# An antibody Fv against an SRPBCC family protein

The surface covered by the starting antibody combined a hydrophobic, largely helical patch with a loop bearing glycines and an arginine, and a strand contributed a glutamine. It belongs to an SRPBCC family protein from a Chloroflexota bacterium.

Target sequence: MPLTITVSTVANTTQQHAFEYVSDLSHHPDWAMDQMTIEPVVPGPVRVGSKFKHAGIEPFFGGRLHHMNVTVTDLEPSARFGFDTEDGLVEIHHEFRLSQEAGGICIERQLTWTKRPLAHYLIFPMVRGSVQKRLEGAQARLKERLEAERA

Starting Fv: VH: QVQLQESGPGLVKPSETLSLTCTVSGGSINEFGVDWGWIRQPPGKGLEWIGSITIMLFTVYNPSLKSRVTISVDTSKNQFSLKMNSMTAADTAVYYCARTGVDDGQPPRRYYAVYFEYWGQGTLVTVSS VL: QSALTQPPSVSGAPGQRVAISCTGSSANIGEYDPVHWYQQLPRTAPKLLIYGGNKRHSGVPDRFSGSQSGTSASLVITGLQPEDEADYFCQSPTDGDDADVFGTGTKVTVL

Here is the predicted structure of the unmutated complex.
Amino acid sequence: MPLTITVSTVANTTQQHAFEYVSDLSHHPDWAMDQMTIEPVVPGPVRVGSKFKHAGIEPFFGGRLHHMNVTVTDLEPSARFGFDTEDGLVEIHHEFRLSQEAGGICIERQLTWTKRPLAHYLIFPMVRGSVQKRLEGAQARLKERLEAERA
Amino acid sequence: QVQLQESGPGLVKPSETLSLTCTVSGGSINEFGVDWGWIRQPPGKGLEWIGSITIMLFTVYNPSLKSRVTISVDTSKNQFSLKMNSMTAADTAVYYCARTGVDDGQPPRRYYAVYFEYWGQGTLVTVSS
Amino acid sequence: QSALTQPPSVSGAPGQRVAISCTGSSANIGEYDPVHWYQQLPRTAPKLLIYGGNKRHSGVPDRFSGSQSGTSASLVITGLQPEDEADYFCQSPTDGDDADVFGTGTKVTVL
Repeated sequence: MPLTITVSTVANTTQQHAFEYVSDLSHHPDWAMDQMTIEPVVPGPVRVGSKFKHAGIEPFFGGRLHHMNVTVTDLEPSARFGFDTEDGLVEIHHEFRLSQEAGGICIERQLTWTKRPLAHYLIFPMVRGSVQKRLEGAQARLKERLEAERA
Repeated sequence: QVQLQESGPGLVKPSETLSLTCTVSGGSINEFGVDWGWIRQPPGKGLEWIGSITIMLFTVYNPSLKSRVTISVDTSKNQFSLKMNSMTAADTAVYYCARTGVDDGQPPRRYYAVYFEYWGQGTLVTVSS
Repeated sequence: QSALTQPPSVSGAPGQRVAISCTGSSANIGEYDPVHWYQQLPRTAPKLLIYGGNKRHSGVPDRFSGSQSGTSASLVITGLQPEDEADYFCQSPTDGDDADVFGTGTKVTVL
């Protein structure tokens, strides 16, 4: 069974604004990870199948810069944004789902590991709490960014 | 506080395989977000990074040494190890094990912060016929 | 790949300022590649001084400072003390993080 982690936050903003921010990968370095870059392979409008090159510090791989290929998989205006990341060892599907709730827009983020090495199975239970806290921290930063731009 | 201690033979014959072990105390080899590295220093010379390994067993090696180096982890003993094949007199050096620090996330943000925060005391390995 | 180039030696009298350069190629020190600095006293293991270009490690006196611009970095020691006589090494990863690279080393002599 694939490992899946889901985190969410509610931001006081419009659904259109939240979607435009989340679906713009060029903003992800501002909130999604402590240290990352992301650049399109071919400049231009983002669509399903658009490819990016990502580099970032993933603590599960130590403190080194880790490179992944990104492919946009889902782009449903104001509702859903998804992309895959892969490096030959690990493959992760990332999905954002937006819905209206009391207090604003709920932004649900789900990560699904569709491929991972044996070491990941063995070590992940020992670091699960740290991974969860990092993802929750990213959601908190996302909320802060969305609400600050409304002010 | 994390402490590192190298152990292994001080003398190796030419063409033989060096095997060194680094024992970690005051911390866990499974620490999240760090690398475990080996660095050597020929007498009177500078530092040369040999390679590093992570909790995920991801390894990165110095390209000039990659063909004859293996780094491994034994989590049950809180240790990591170096094997280097085909030793020659040019491999005589002090061998250090080390652990990286982690970036504190403070601006300006940087891609990575692989710096060796904790070092063992080093062990001299002499290759002699 | 290319080594990080440091002057082989620098010297100063007690109380003086010395600076140690660390110069990379386009494959080494880049905009996002922080430089780290180590002190190695005689017959001892290296000890971290500066990380992330300019951050002092715990317990390092404030007379040690680091800076970084372009493909160059600098370690400055102000108020030079006799105990600062040591070898100093810079370190940075290569672009694409295929390797860690140490500088050629600088001997600081206190006159």

Binder residues are marked HC (heavy chain) or LC (light chain), and unmarked residues belong to the target. Numbering is sequential along each chain and follows no antibody scheme. All structures and effects on binding were computed rather than measured, each verdict resting on a structure prediction model's rating of the interface.

## 1. HC positions 33 and 35

The first design changed G to Q at position 33 and D to Q at position 35 in HC CDR1. HC G33 had shared a backbone hydrogen bond with P59, while HC D35 had bonded to the G63 backbone and formed a salt bridge with R64. The pair was predicted to be damaging, so the starting Fv remained the incumbent, or best design so far. No reliable pose emerged. Lost charge or crowding near the backbone could have been responsible.

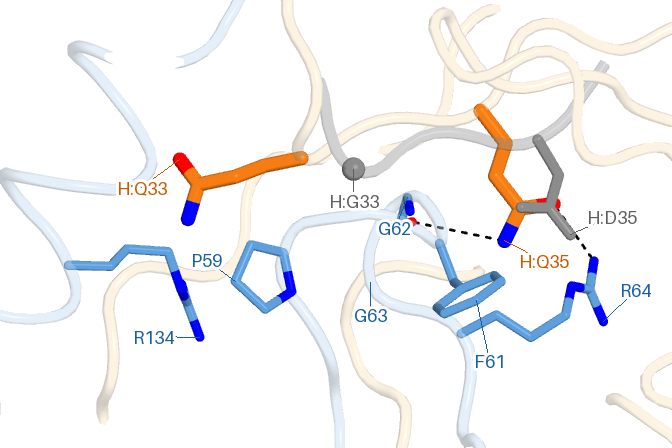
HC G33 and HC D35 each changed to Q near target P59, G63 and R64, with old side chains gray, new ones orange and target residues blue. Only one of the repeated predictions is pictured each time, with dashes for its possible hydrogen bonds; some don't hold up in repeat predictions, and the text doesn't count them.

## 2. HC position 112 and LC position 97

Y to R at HC position 112 accompanied D to M at LC position 97. The tyrosine had rested against I57 and L65, whereas the aspartate had no consistent partner. By the model, this design was less likely to bind than the incumbent. Its placement was uncertain, although an arginine would plausibly suit those hydrophobic neighbours poorly.

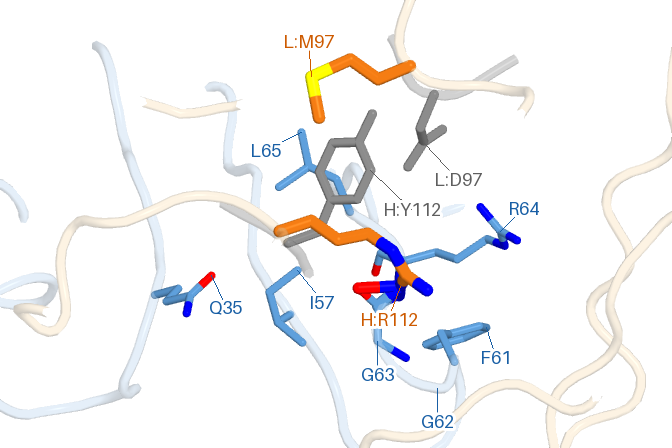
HC Y112 to R and LC D97 to M, with target I57, R64 and L65.

## 3. HC positions 52 and 54

In HC CDR2, S to I at position 52 was combined with T to L at position 54. The serine had hydrogen-bonded to R64, and the threonine had lain against F61 and G62. The result was far inferior by the score and could not be placed with confidence. One or both sites may have lacked room for a larger, nonpolar side chain.

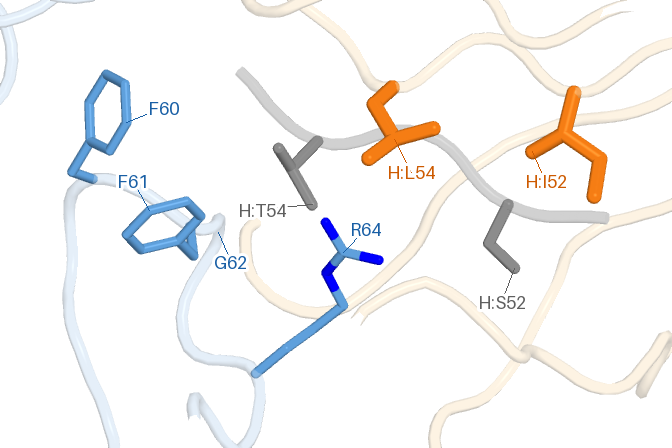
HC S52 to I and HC T54 to L, with target F61, G62 and R64.

## 4. HC position 110

R to L at position 110 replaced an HC CDR3 residue that had only grazed Q35. The mutation was predicted to diminish binding. No dependable pose resulted, and so faint an original contact did not explain the loss.

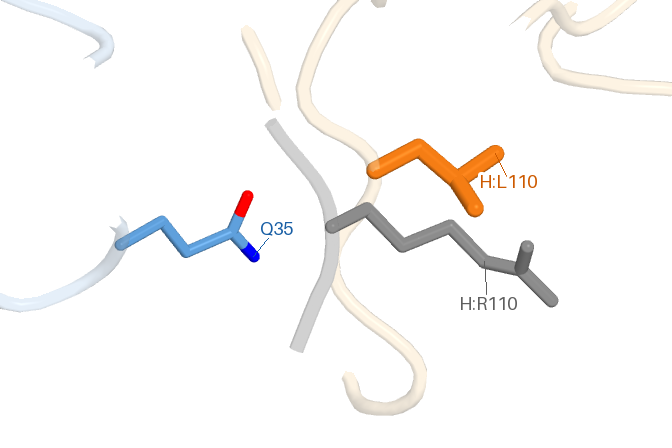
HC R110 to L, with target Q35.

## 5. HC position 32

F to L at HC position 32 removed a ring that had touched P59, F60, V127, S130, V131 and R134. The change was predicted to be tolerated, about level with the incumbent, and was not kept. Leucine retained P59, F60 and V127, suggesting that this hydrophobic core mattered more than the ring's outer contacts.

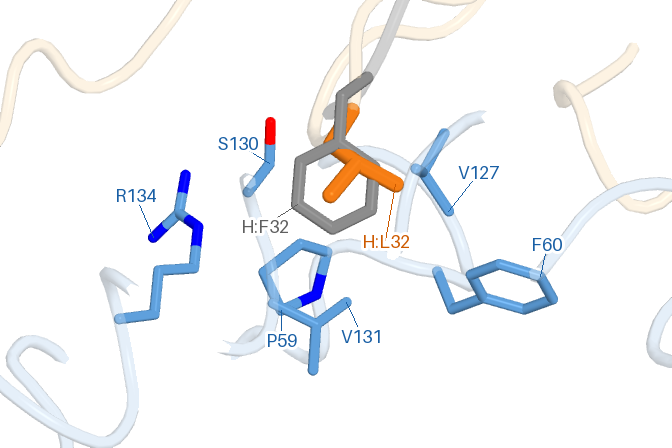
HC F32 to L, with target P59, F60, V127, S130, V131 and R134.

## 6. HC position 58

F to Y at position 58 added a hydroxyl to an HC CDR2 ring that had lightly brushed F61 and L89. This was predicted to be advantageous, and the design became the incumbent. The tyrosine packed against F60, F61, H66, D87 and L89 and hydrogen-bonded to D87. That bond probably anchored the ring among its mostly hydrophobic neighbours.

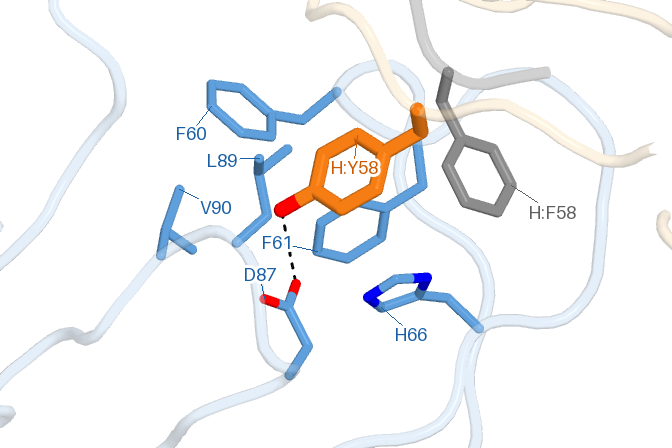
HC F58 to Y, with target F60, F61, H66, D87 and L89.

## 7. HC position 56

Next came M to F at HC position 56, where methionine had contacted F60, H120 and I123 and made a backbone hydrogen bond to H120. By the score, the design was inferior to the incumbent. Phenylalanine kept those neighbours and reached V127, but the hydrogen bond disappeared. A rigid ring may have displaced a backbone that the flexible methionine had accommodated.

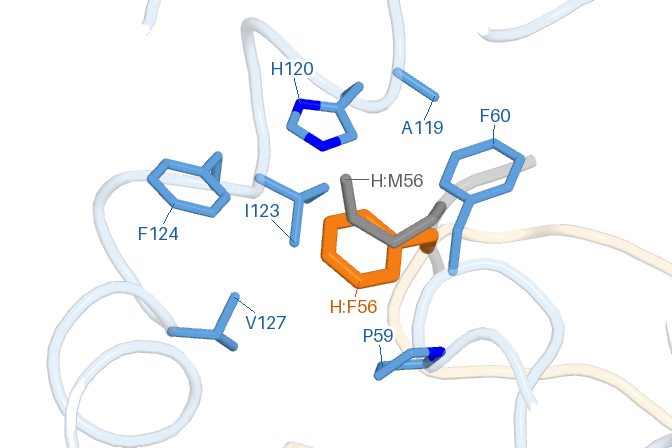
HC M56 to F, with target F60, H120, I123 and V127.

## 8. LC position 100

D to I at position 100 replaced the LC CDR3 carboxylate that had formed a salt bridge with R64. Binding was predicted to diminish sharply, and the model found no convincing pose. The likely cause was that a hydrocarbon side chain could neither balance the arginine's charge nor accept its hydrogen bonds.

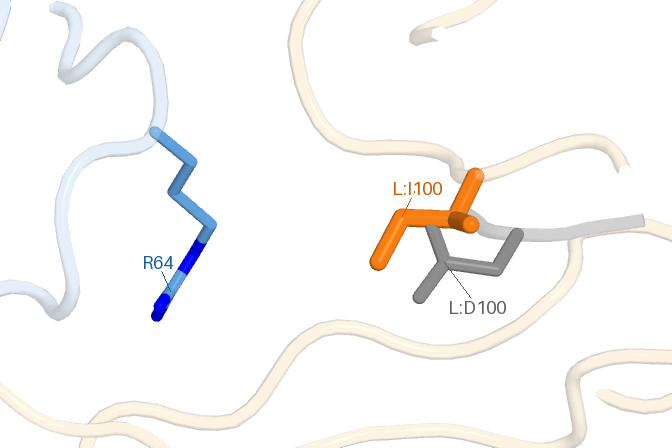
LC D100 to I, with target R64.

## 9. HC positions 30 and 103

This design joined N to I at HC position 30 with D to I at HC position 103. In the incumbent, the asparagine had scarcely reached M126 and the aspartate had no steady contact. Together the mutations were predicted to boost binding, and both were carried forward. HC I30 settled against M126, and HC I103 against G62 and G63, although HC D35 lost its bond to G63. Added nonpolar burial probably helped, but neither mutation was tested alone.

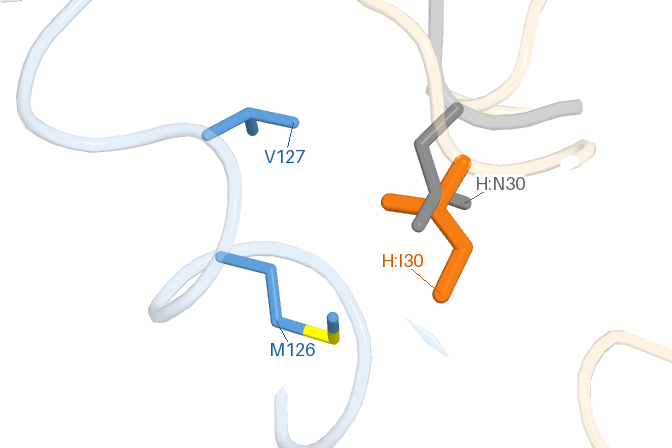
HC N30 to I, with target M126 and V127.

## 10. HC positions 32 and 55

F to S at HC position 32 was paired with I to L at HC position 55. The phenylalanine had covered the patch around P59, F60 and V127, and the isoleucine had touched I123. The model rated this design far less likely to bind than the incumbent. HC L55 still met I123, but HC S32 only skimmed V127, and HC M56 and HC Y58 lost contact with F60. Uncovering the hydrophobic patch seemed the likelier cause, though the mutations were not separated.

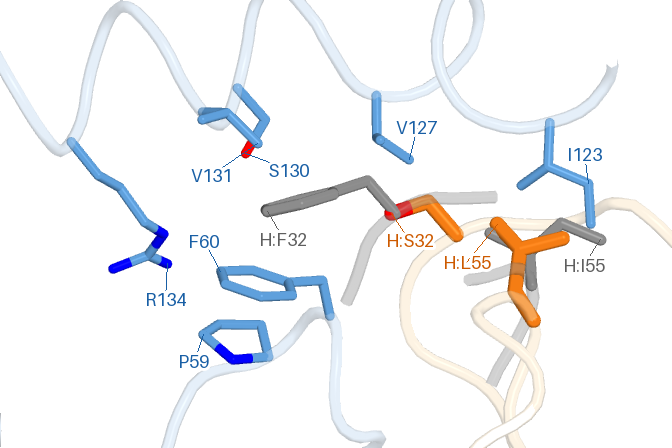
HC F32 to S and HC I55 to L, with target P59, F60, I123 and V127.

## 11. HC positions 32 and 104

F to L at HC position 32 returned, alongside D to V at HC position 104. The ring had still spanned the patch around P59, F60 and V127, while the aspartate lacked a stable partner. Superior by the score, this design became the incumbent. HC L32 held P59, F60 and V127, and HC V104 packed against Q35. Hydrogen bonds from HC G33 to P59 and from HC D35 to G63 also reappeared. Leucine's earlier neutrality hinted at a role for valine, but that test had used a different background, so the gain belonged to the pair.

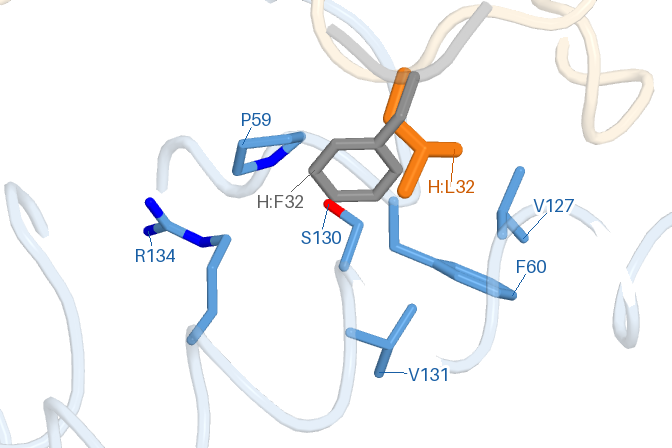
HC F32 to L, with target P59, F60, V127 and R134.

## 12. HC position 110

R to L at HC position 110 was tried on the new incumbent, where the arginine lay against Q35 and hydrogen-bonded to the M36 backbone. The mutation was predicted to be damaging. Leucine still touched Q35 but could not supply the bond, and HC V104 lost its Q35 contact. Arginine's reach and polarity probably suited this site, although the bond alone could not account for design 4.

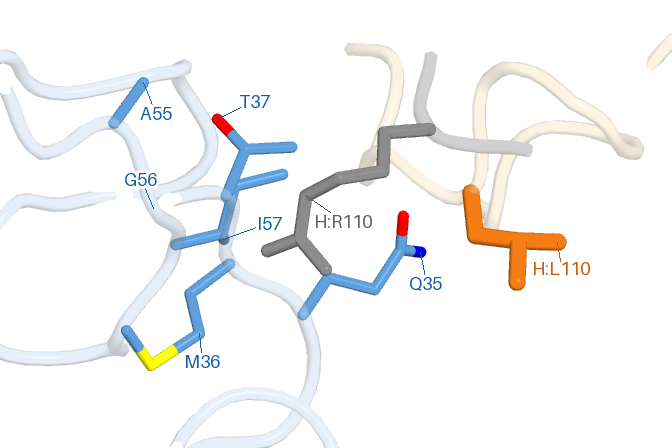
HC R110 to L, with target Q35, M36 and I57.

## 13. HC positions 32 and 56

L to V at HC position 32 came with M to L at HC position 56. The leucine had contacted P59, F60 and V127, and the methionine F60, H120 and I123. The combination was far inferior to the incumbent by the score. HC V32 kept its predecessor's partners and added S130. HC L56 retained F60 but shifted to F124 and V127, giving up the backbone hydrogen bond to H120. Either change in branching could have disturbed the fit.

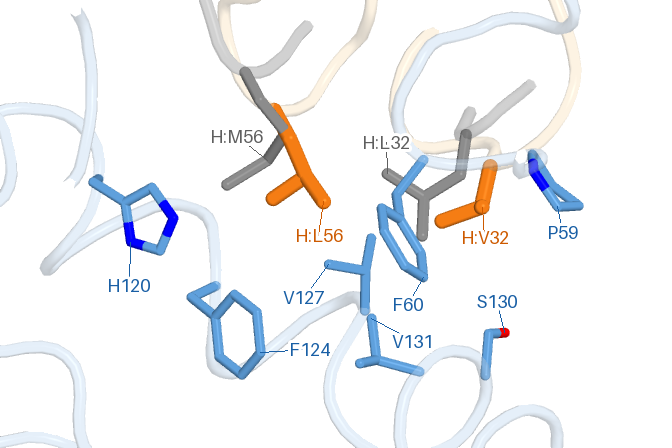
HC L32 to V and HC M56 to L, with target P59, F60, H120, F124 and V127.

## 14. HC position 52

S to P at HC position 52 replaced the serine that had hydrogen-bonded to R64. This was predicted to be severely damaging. Proline made only glancing contact with R64, while HC D35 lost its packing there and HC M56 its bond to H120. Like isoleucine in design 3, proline lacked a hydroxyl, and it may also have distorted the loop.

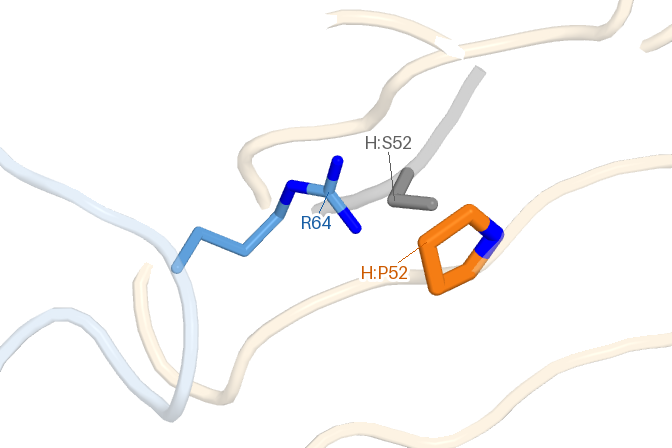
HC S52 to P, with target R64.

## 15. HC position 32

L to V at HC position 32 was made alone, shortening the side chain that had met P59, F60 and V127. By the model, the design was much less likely to bind than the incumbent. Valine kept F60 and V127 but lost P59, and HC D35 lost its bond to G63. Because valine had touched P59 in design 13 and still fared badly, its short, beta-branched shape seemed a better explanation than that missing contact. In both designs, HC D35 and HC T54 lost contacts with the glycine loop.

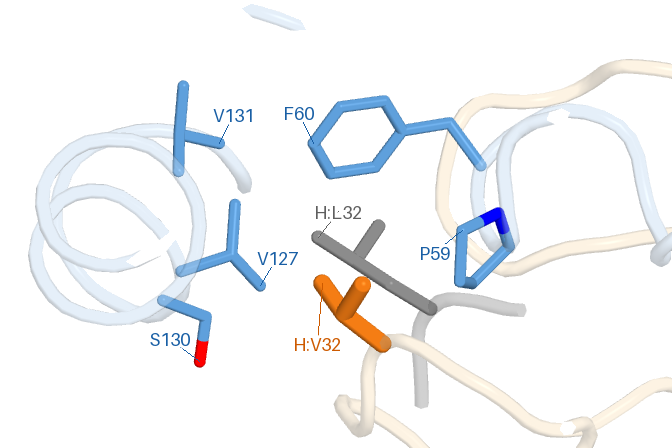
HC L32 to V, with target P59, F60 and V127.

## The resulting Fv and the target's preferences

Design 11 was the best overall and was far more likely to bind than the starting Fv, by the model. Its mutations all lay in the HC: N to I at position 30, F to L at 32, F to Y at 58, D to I at 103 and D to V at 104.

Final Fv: VH: QVQLQESGPGLVKPSETLSLTCTVSGGSIIELGVDWGWIRQPPGKGLEWIGSITIMLYTVYNPSLKSRVTISVDTSKNQFSLKMNSMTAADTAVYYCARTGVIVGQPPRRYYAVYFEYWGQGTLVTVSS VL: QSALTQPPSVSGAPGQRVAISCTGSSANIGEYDPVHWYQQLPRTAPKLLIYGGNKRHSGVPDRFSGSQSGTSASLVITGLQPEDEADYFCQSPTDGDDADVFGTGTKVTVL

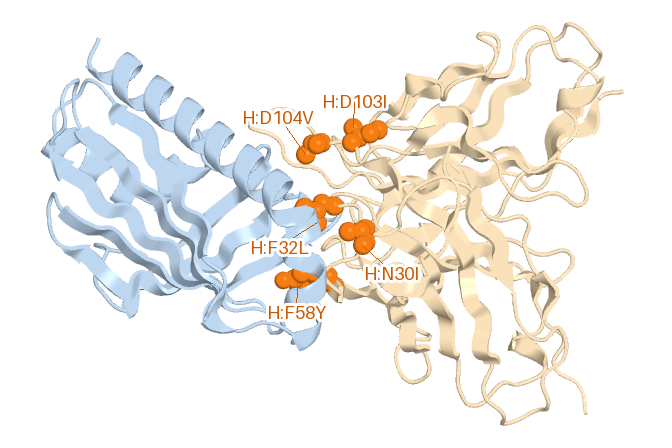
The final complex, with the target pale blue, the binder pale orange and side chains that differ from the start as orange spheres.

On the hydrophobic patch, the predictions favored nonpolar side chains of particular shapes: leucine or phenylalanine at HC 32 against P59, F60 and V127, and flexible methionine at HC 56 beside H120. Tyrosine was preferred at HC 58, where it combined ring packing with a hydrogen bond to D87. Where contact had been sparse, isoleucines at HC 30 and HC 103 were favored as a pair, as was valine at HC 104 together with HC L32.

Elsewhere the predictions favored keeping polar partners: aspartates at HC 35 and LC 100 and serine at HC 52 around R64, and arginine at HC 110 beside Q35 and M36. HC G33 and HC Y112 were also best retained, although, like HC D35, they were changed only in pairs. The changes to avoid, by the model, were nonpolar replacements for the polar partners of R64, short side chains at HC 32, phenylalanine at HC 56 and leucine at HC 110.